Substitutions in a minibinder against a Chryseobacterium M23 family metallopeptidase

The binder covered a sheet face of this Chryseobacterium M23 family metallopeptidase, where hydrophobic side chains lay among polar ones, along with the neighbouring loops. The 88-residue minibinder laid its third helix across that face, with its first helix and second strand also meeting the target. All structures and binding outcomes here were computed, and none was measured.

Target sequence: MKVKYLFITVLSFNCLLFSQLPCPLISGTIPTPKRNCFNVSDETLYTIKSENHKVVCISEGMVSSILSHSDNTKTLIIRNNDDLYVYSNLDVILFKSKDKIEKNQLIGYATQDKDEEKYILQFQFWKKAESSKVDLNCSKSY

Starting binder: MKKKKTISEDDPEYKPVMDKVKKFIAAKGVNPETQEEVERNFSPEEIRQIENVVAIYLASGFGEVVNVKLNIEDGKISFTFEEEEDEQ

A model of the two together, with the target as the first chain:
Amino acid sequence: MKVKYLFITVLSFNCLLFSQLPCPLISGTIPTPKRNCFNVSDETLYTIKSENHKVVCISEGMVSSILSHSDNTKTLIIRNNDDLYVYSNLDVILFKSKDKIEKNQLIGYATQDKDEEKYILQFQFWKKAESSKVDLNCSKSY
Amino acid sequence: MKKKKTISEDDPEYKPVMDKVKKFIAAKGVNPETQEEVERNFSPEEIRQIENVVAIYLASGFGEVVNVKLNIEDGKISFTFEEEEDEQ
Repeated sequence: MKVKYLFITVLSFNCLLFSQLPCPLISGTIPTPKRNCFNVSDETLYTIKSENHKVVCISEGMVSSILSHSDNTKTLIIRNNDDLYVYSNLDVILFKSKDKIEKNQLIGYATQDKDEEKYILQFQFWKKAESSKVDLNCSKSY
Repeated sequence: MKKKKTISEDDPEYKPVMDKVKKFIAAKGVNPETQEEVERNFSPEEIRQIENVVAIYLASGFGEVVNVKLNIEDGKISFTFEEEEDEQ
């Protein structure tokens, strides 16, 4: 019966995001992305800075992988179906492989930058083995 | 119960993995046409990003993968990692 609203749904474009995901670093700030609408690998790696070190999961899911790097940082990969949420530059991870995680749950602490005394989180979203842009509800830096 | 594995240029998975790594390197302003660009000193952050890209690729279709490491020997790139034998 309500067919007249079909045109509204067609106005959506791939480059336009309908909803934001929460910022995974508490009080986090990121620079303005170079090109938000196109999938360039450098534009899909988000560097987020904050005075706060708390990292929260922006999705539900299960811990898929944990990496410890030679620079003493850690990476946490959380799977939700075919999607991977990647939290890197972590100092501490509060979960283990195969743990179930809920959205907004505290999952770890970001590493502090030695020069600026700010905490830095690096974040990526991957869909079916391809990195993708996301609209994160972080503050923007101009 | 982790098994250590290596992906080197003789493995069928090498090219797909390197294709992901080369795209990442190029997007960072590095020109990875040859091993020359990879043989220069990568920063710790660059090494981390490369290791993460490999881990993400392997995790997308193959299960849990931990502690991916980038190795460069004789100008040749390889990756070592650990797989969890029991995922249940």

Each candidate was built from and compared with the incumbent, the best design up to that point. Substitutions always refer to the binder.

1. R48K+V65E left computed binding about the same. In helix 3, Lys48 kept the arginine's salt bridge to target Asp71 and packing against His69, but hydrogen-bonded to Thr73 instead of Gln122. In strand 2, Glu65 lost the valine's backbone hydrogen bond to target Ser65. The pose shifted, and the starting design stayed the incumbent.

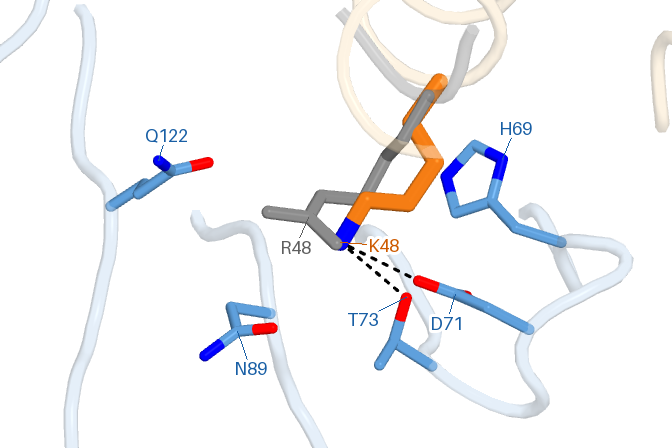
R48K, with the old side chain gray, the new one orange, and target His69, Asp71, Thr73 and Gln122 blue. Each close-up shows one of several predicted models, with close polar atoms joined by dashes; some don't hold up in repeat predictions, and the text doesn't count them.

2. I56M also made no clear difference in silico and was not kept. Ile56 in helix 3 rested on target Val86 and Trp126. The longer, more flexible methionine reached Leu84 too, but the extra hydrophobic contact brought no evident benefit.

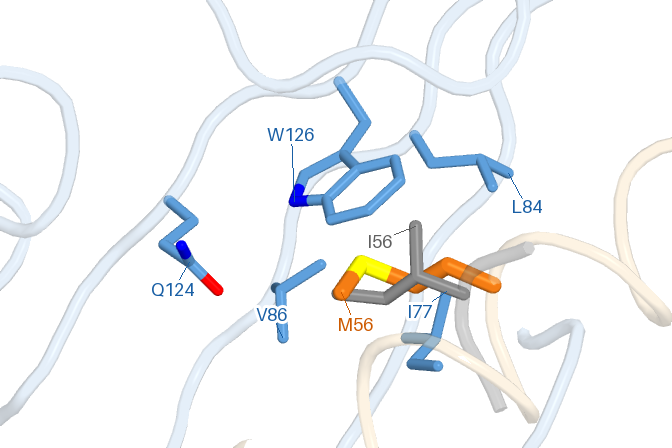
I56M beside target Leu84, Val86 and Trp126.

3. A55M+I56Q+E64F was a far poorer predicted binder. The original residues had touched target Leu67, Val86 with Trp126, and Lys98, respectively. The candidate could not be placed reliably, so its contacts were unknown. Added bulk and a polar amide on a hydrophobic patch were plausible causes, though neither was isolated.

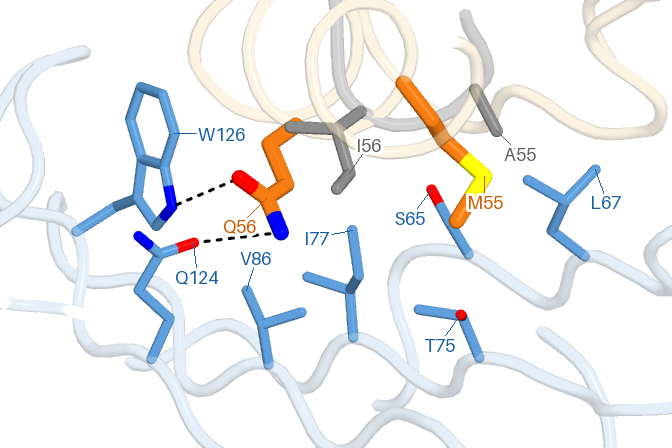
I56Q and A55M near target Leu67, Ile77, Val86 and Trp126.

4. With F24M, predicted affinity rose sharply. Phe24 in helix 1 had only grazed target Ser41, whereas methionine settled against Phe38. Elsewhere, binder Ile56 reached target Leu84, Glu64 formed a salt bridge with target Arg79, and Asn67 paired its backbone with target Ile66. The flexible side chain may have let the whole binder seat better. This became the incumbent.

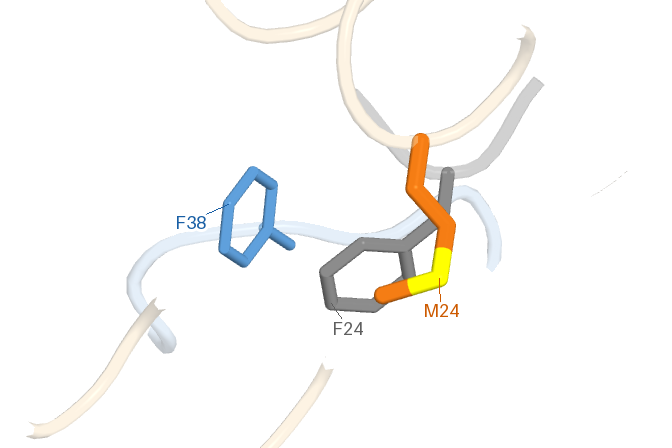
F24M beside target Phe38, with the old binder laid onto the new pose.

5. E46A+E51L+A55L underperformed badly in silico. Along helix 3, Ala46 lost the glutamate's contact with target Cys37 and Phe38, and Leu51 traded a hydrogen bond to target His69 for packing against Thr75. Leu55 met target Ile77, Val86 and Trp126 rather than Leu67. The binder adopted a different pose, suggesting that the new side chains did not suit the original one.

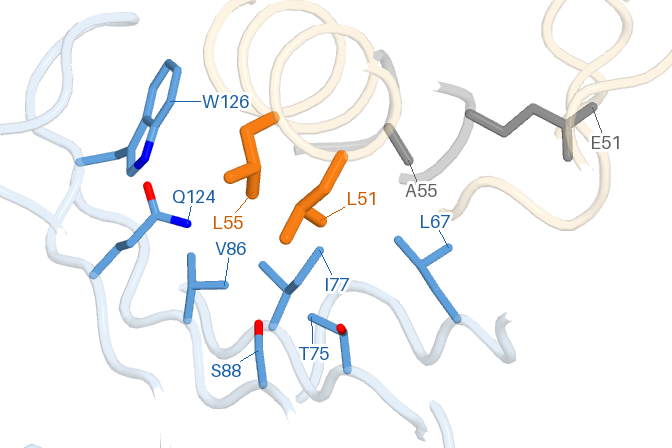
A55L and E51L near target Leu67, Thr75, Ile77 and Trp126, with the old binder laid onto the new pose.

6. I56A+V66S outperformed the incumbent in silico and replaced it. Ala56 kept target Trp126 but gave up Leu84 and Val86, while position 66 in strand 2 remained marginal. Binder Lys20 gained a salt bridge to target Glu130, and binder Ala27 and Gln49 met target Val40 and Cys37, although the bridge to target Arg79 disappeared. A smaller residue 56 may have let the helices settle differently, but V66S could also have contributed.

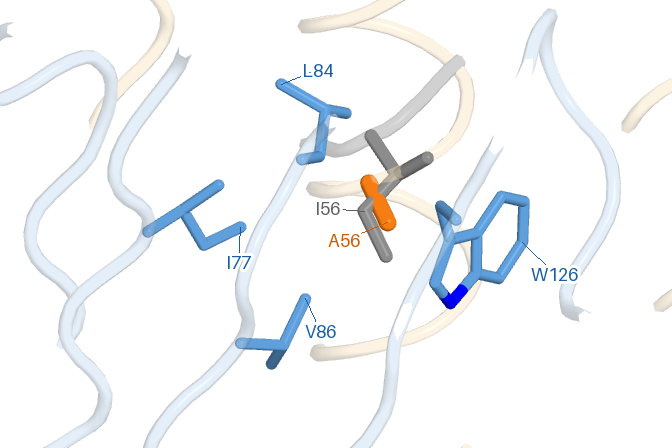
I56A beside target Leu84, Val86 and Trp126.

7. After A55G, predicted affinity was essentially unchanged. Glycine lost the alanine's contact with target Leu67 and only skimmed Ile77, while binder Glu64 gained a salt bridge to target Lys98. The methyl group seemed dispensable, but the incumbent kept it.

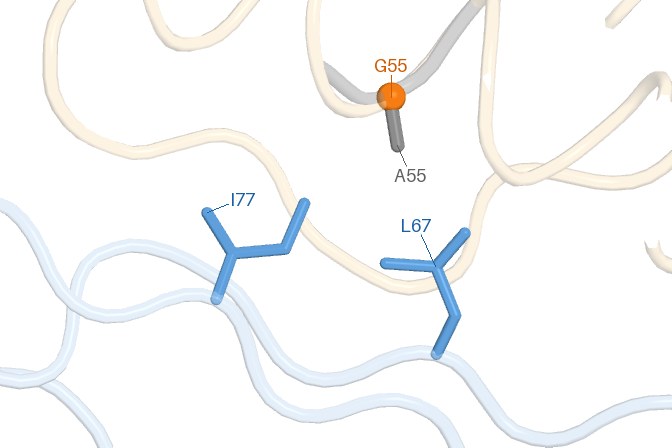
A55G beside target Leu67 and Ile77.

8. A27L+I50N+E51Q sent computed binding far down. Binder Ala27 and Ile50 had lain against target Val40 and Phe38, and Glu51 had hydrogen-bonded to target His69. No trustworthy pose emerged. Crowding Val40 or offering a polar group to Phe38 could have hurt, but the effects could not be separated.

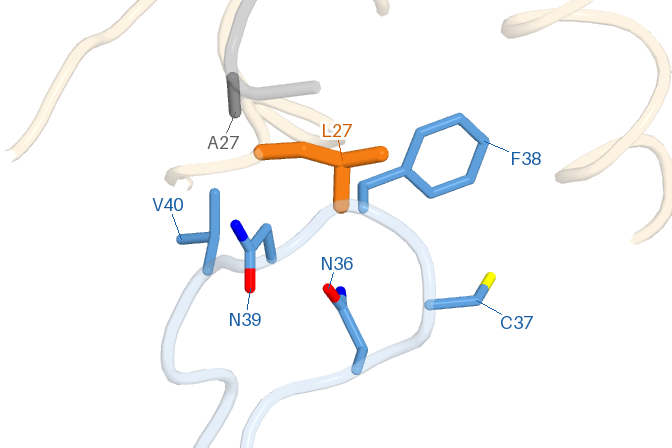
A27L near target Phe38, Asn39 and Val40, with the candidate laid onto the earlier design's pose.

9. N67D performed on a par with the incumbent in silico and was not adopted. This binder loop residue bonded backbone to backbone with target Ile66, which either side chain allowed. Binder Arg48 gained a hydrogen bond to target Thr73, to no apparent advantage.

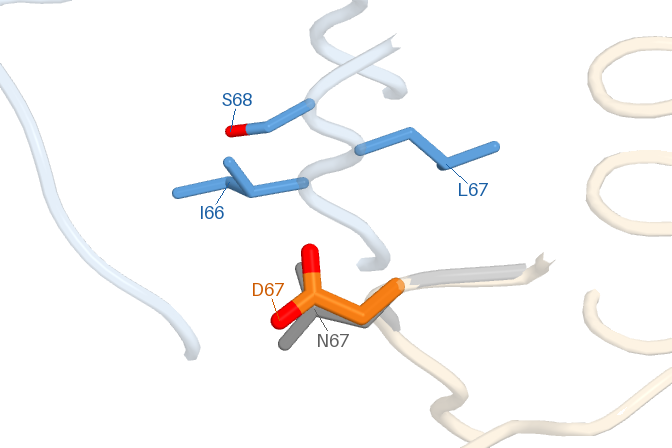
N67D beside target Ile66, Leu67 and Ser68.

10. G63K+E64T+N67D was a better predicted binder and became the incumbent. Where the loop glycine had hardly touched, Lys63 made a backbone hydrogen bond to target Ser64. Thr64 still lay against target Lys98, and Asp67 added a bond to the backbone of target Ser68. Binder Ala59 and Phe62 gained packing against target Leu84 and Arg79, while contact with target Cys37 and a bond to Ser65 were lost. Since N67D alone had been neutral, the gain probably needed one or both of the other substitutions.

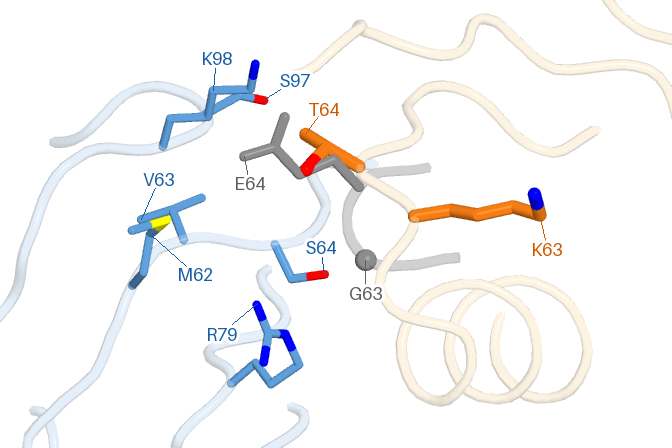
E64T and G63K near target Ser64, Arg79 and Lys98.

11. With S60T+T64E+V65P, predicted affinity fell. Thr60 in helix 3 reached target Leu84 but lost the serine's hydrogen bond to the Ala129 backbone, and Glu64 only brushed target Lys98. Val65 had paired with the backbones of target Ser64 and Ile66, whereas Pro65 bonded to Ser65 instead. Proline lacks an amide hydrogen, which likely disrupted the pairing.

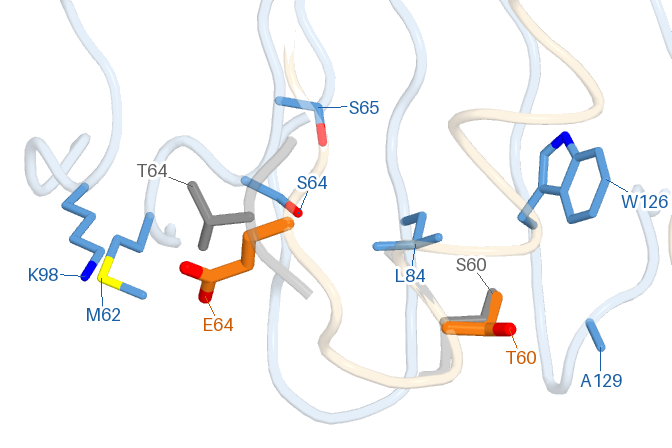
S60T and T64E near target Leu84, Lys98 and Ala129.

12. S60I+S66V+D67P underperformed by a wide margin in silico. Ile60 touched target Leu84 but had no hydroxyl for the Ala129 backbone. Val66 made no lasting contact, and Pro67 lost the bonds to target Ile66 and Ser68. The pose shifted and binder residues 62 to 64 lost their contacts, consistent with the strand region coming loose.

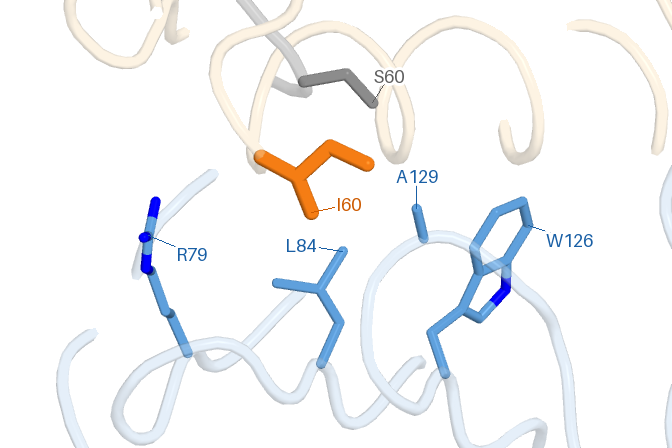
S60I beside target Leu84, Trp126 and Ala129.

13. Y57V+A59G+E85I held computed binding level, so the incumbent stayed. Position 57 in helix 3 switched from target Ala129 to Trp126, and Gly59 scarcely reached Leu84. In the binder's tail, Ile85 lost a backbone hydrogen bond to target Lys98, but Glu84 moved against that lysine, perhaps compensating.

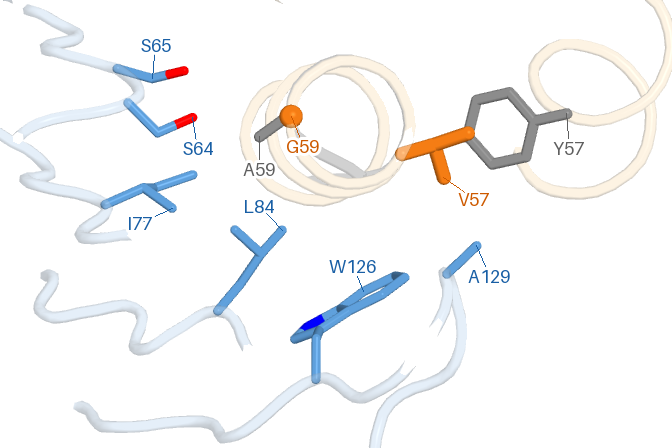
A59G and Y57V near target Leu84, Trp126 and Ala129.

14. N52Q made a poorer predicted binder. Asn52 in helix 3 had hydrogen-bonded to target His69 and Thr75. Glutamine kept Thr75 but exchanged His69 for Ser88, and binder Val53 came off target Trp126. The extra methylene apparently made the side chain too long for this polar site.

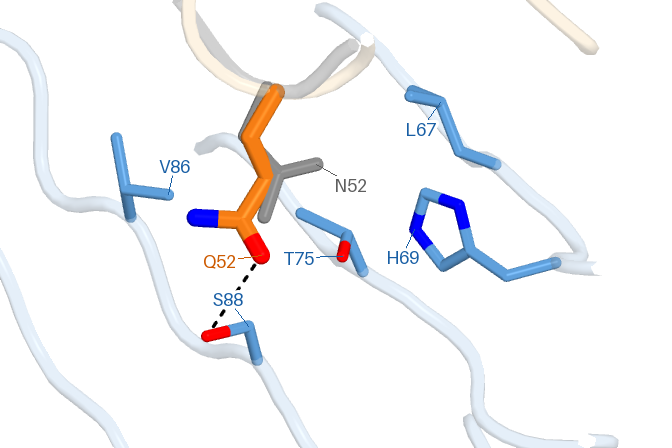
N52Q beside target His69, Thr75 and Ser88.

15. For A59M+V68F, computed binding went down steeply. Met59 spread beyond target Leu84 to Ser64, Ser65, Ile77 and Arg79, while Phe68 in the loop lost most of the valine's contact with target Leu67. Binder Ala55, Lys63 and Thr64 also lost contacts, so the added bulk may have pushed its neighbours off the target.

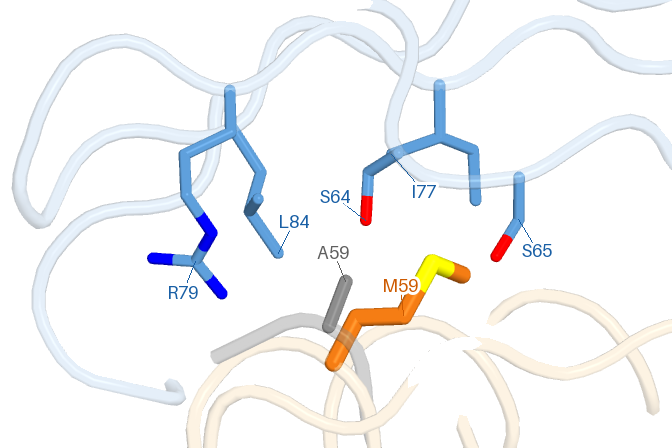
A59M among target Ser64, Ser65, Ile77, Arg79 and Leu84.

16. E51Q+A55M+A59M caused a large fall in predicted affinity. Gln51 lost the hydrogen bond to target His69, and Met55 extended from target Leu67 to Ile77. Met59 again pressed against target Ser64 and Ser65, and binder Lys63 and Thr64 again lost their contacts. The repetition suggested crowding at position 59, although A59M was never tested alone.

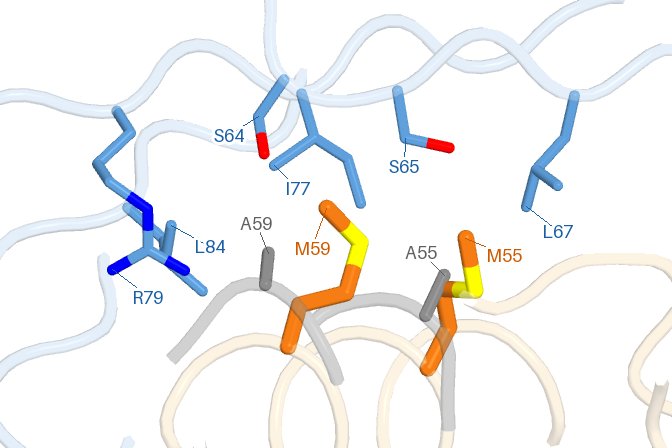
A59M and A55M near target Ser64, Ser65, Leu67 and Ile77.

17. E46R+Y57M+V65L underperformed in silico. Arg46 lost the glutamate's packing against target Phe38, and Met57 touched target Trp126 instead of Ala129. Leu65 preserved the backbone pairing and added a bond to target Ser65. The loss at Phe38 was a plausible cause, but the contacts did not settle it.

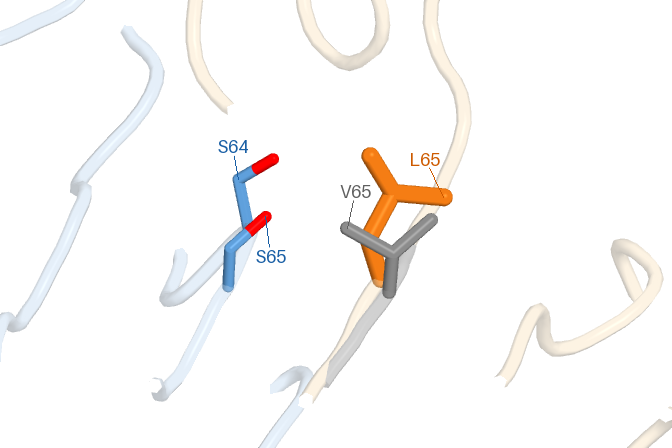
V65L beside target Ser64 and Ser65.

The best design overall was candidate 10, carrying F24M+I56A+G63K+E64T+V66S+N67D. It was a far better predicted binder than the start, with a confidently modelled interface.

Final sequence: MKKKKTISEDDPEYKPVMDKVKKMIAAKGVNPETQEEVERNFSPEEIRQIENVVAAYLASGFKTVSDVKLNIEDGKISFTFEEEEDEQ

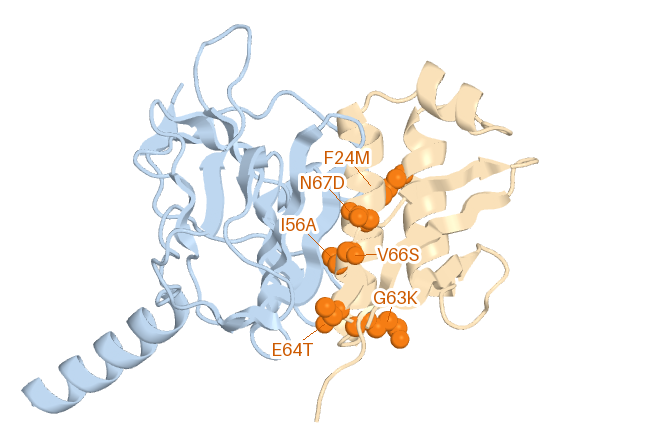
The final complex, with the target pale blue, the binder pale orange and side chains that differ from the start as orange spheres.

On helix 3, the predictions favored closely fitted polar residues: Asn52 bonding to target His69 and Thr75, Glu51 to His69, and a positive residue at 48 beside target Asp71. Over the hydrophobic patch of target Leu67, Leu84 and Trp126, they favored small residues, with alanine at binder positions 55, 56 and 59, although position 56 also accommodated larger hydrophobic ones. Target Phe38 was best covered by binder Met24, the only substitution that raised predicted affinity on its own, with Glu46 and Ile50 alongside.

The predictions also favored backbone pairing of binder residues 65 and 67 with target Ser64 and Ile66, flanked by binder Lys63 and Thr64, and a serine at binder position 60 for the backbone of target Ala129. They argued against lengthening Asn52 and, on evidence from combined substitutions only, against bulk at 55 or 59, proline at 65 or 67, branched residues at 60, and replacing Glu46 or Glu51. A side chain that touched more of the target often gave no better predicted binder, so the fit of the whole interface was the better guide.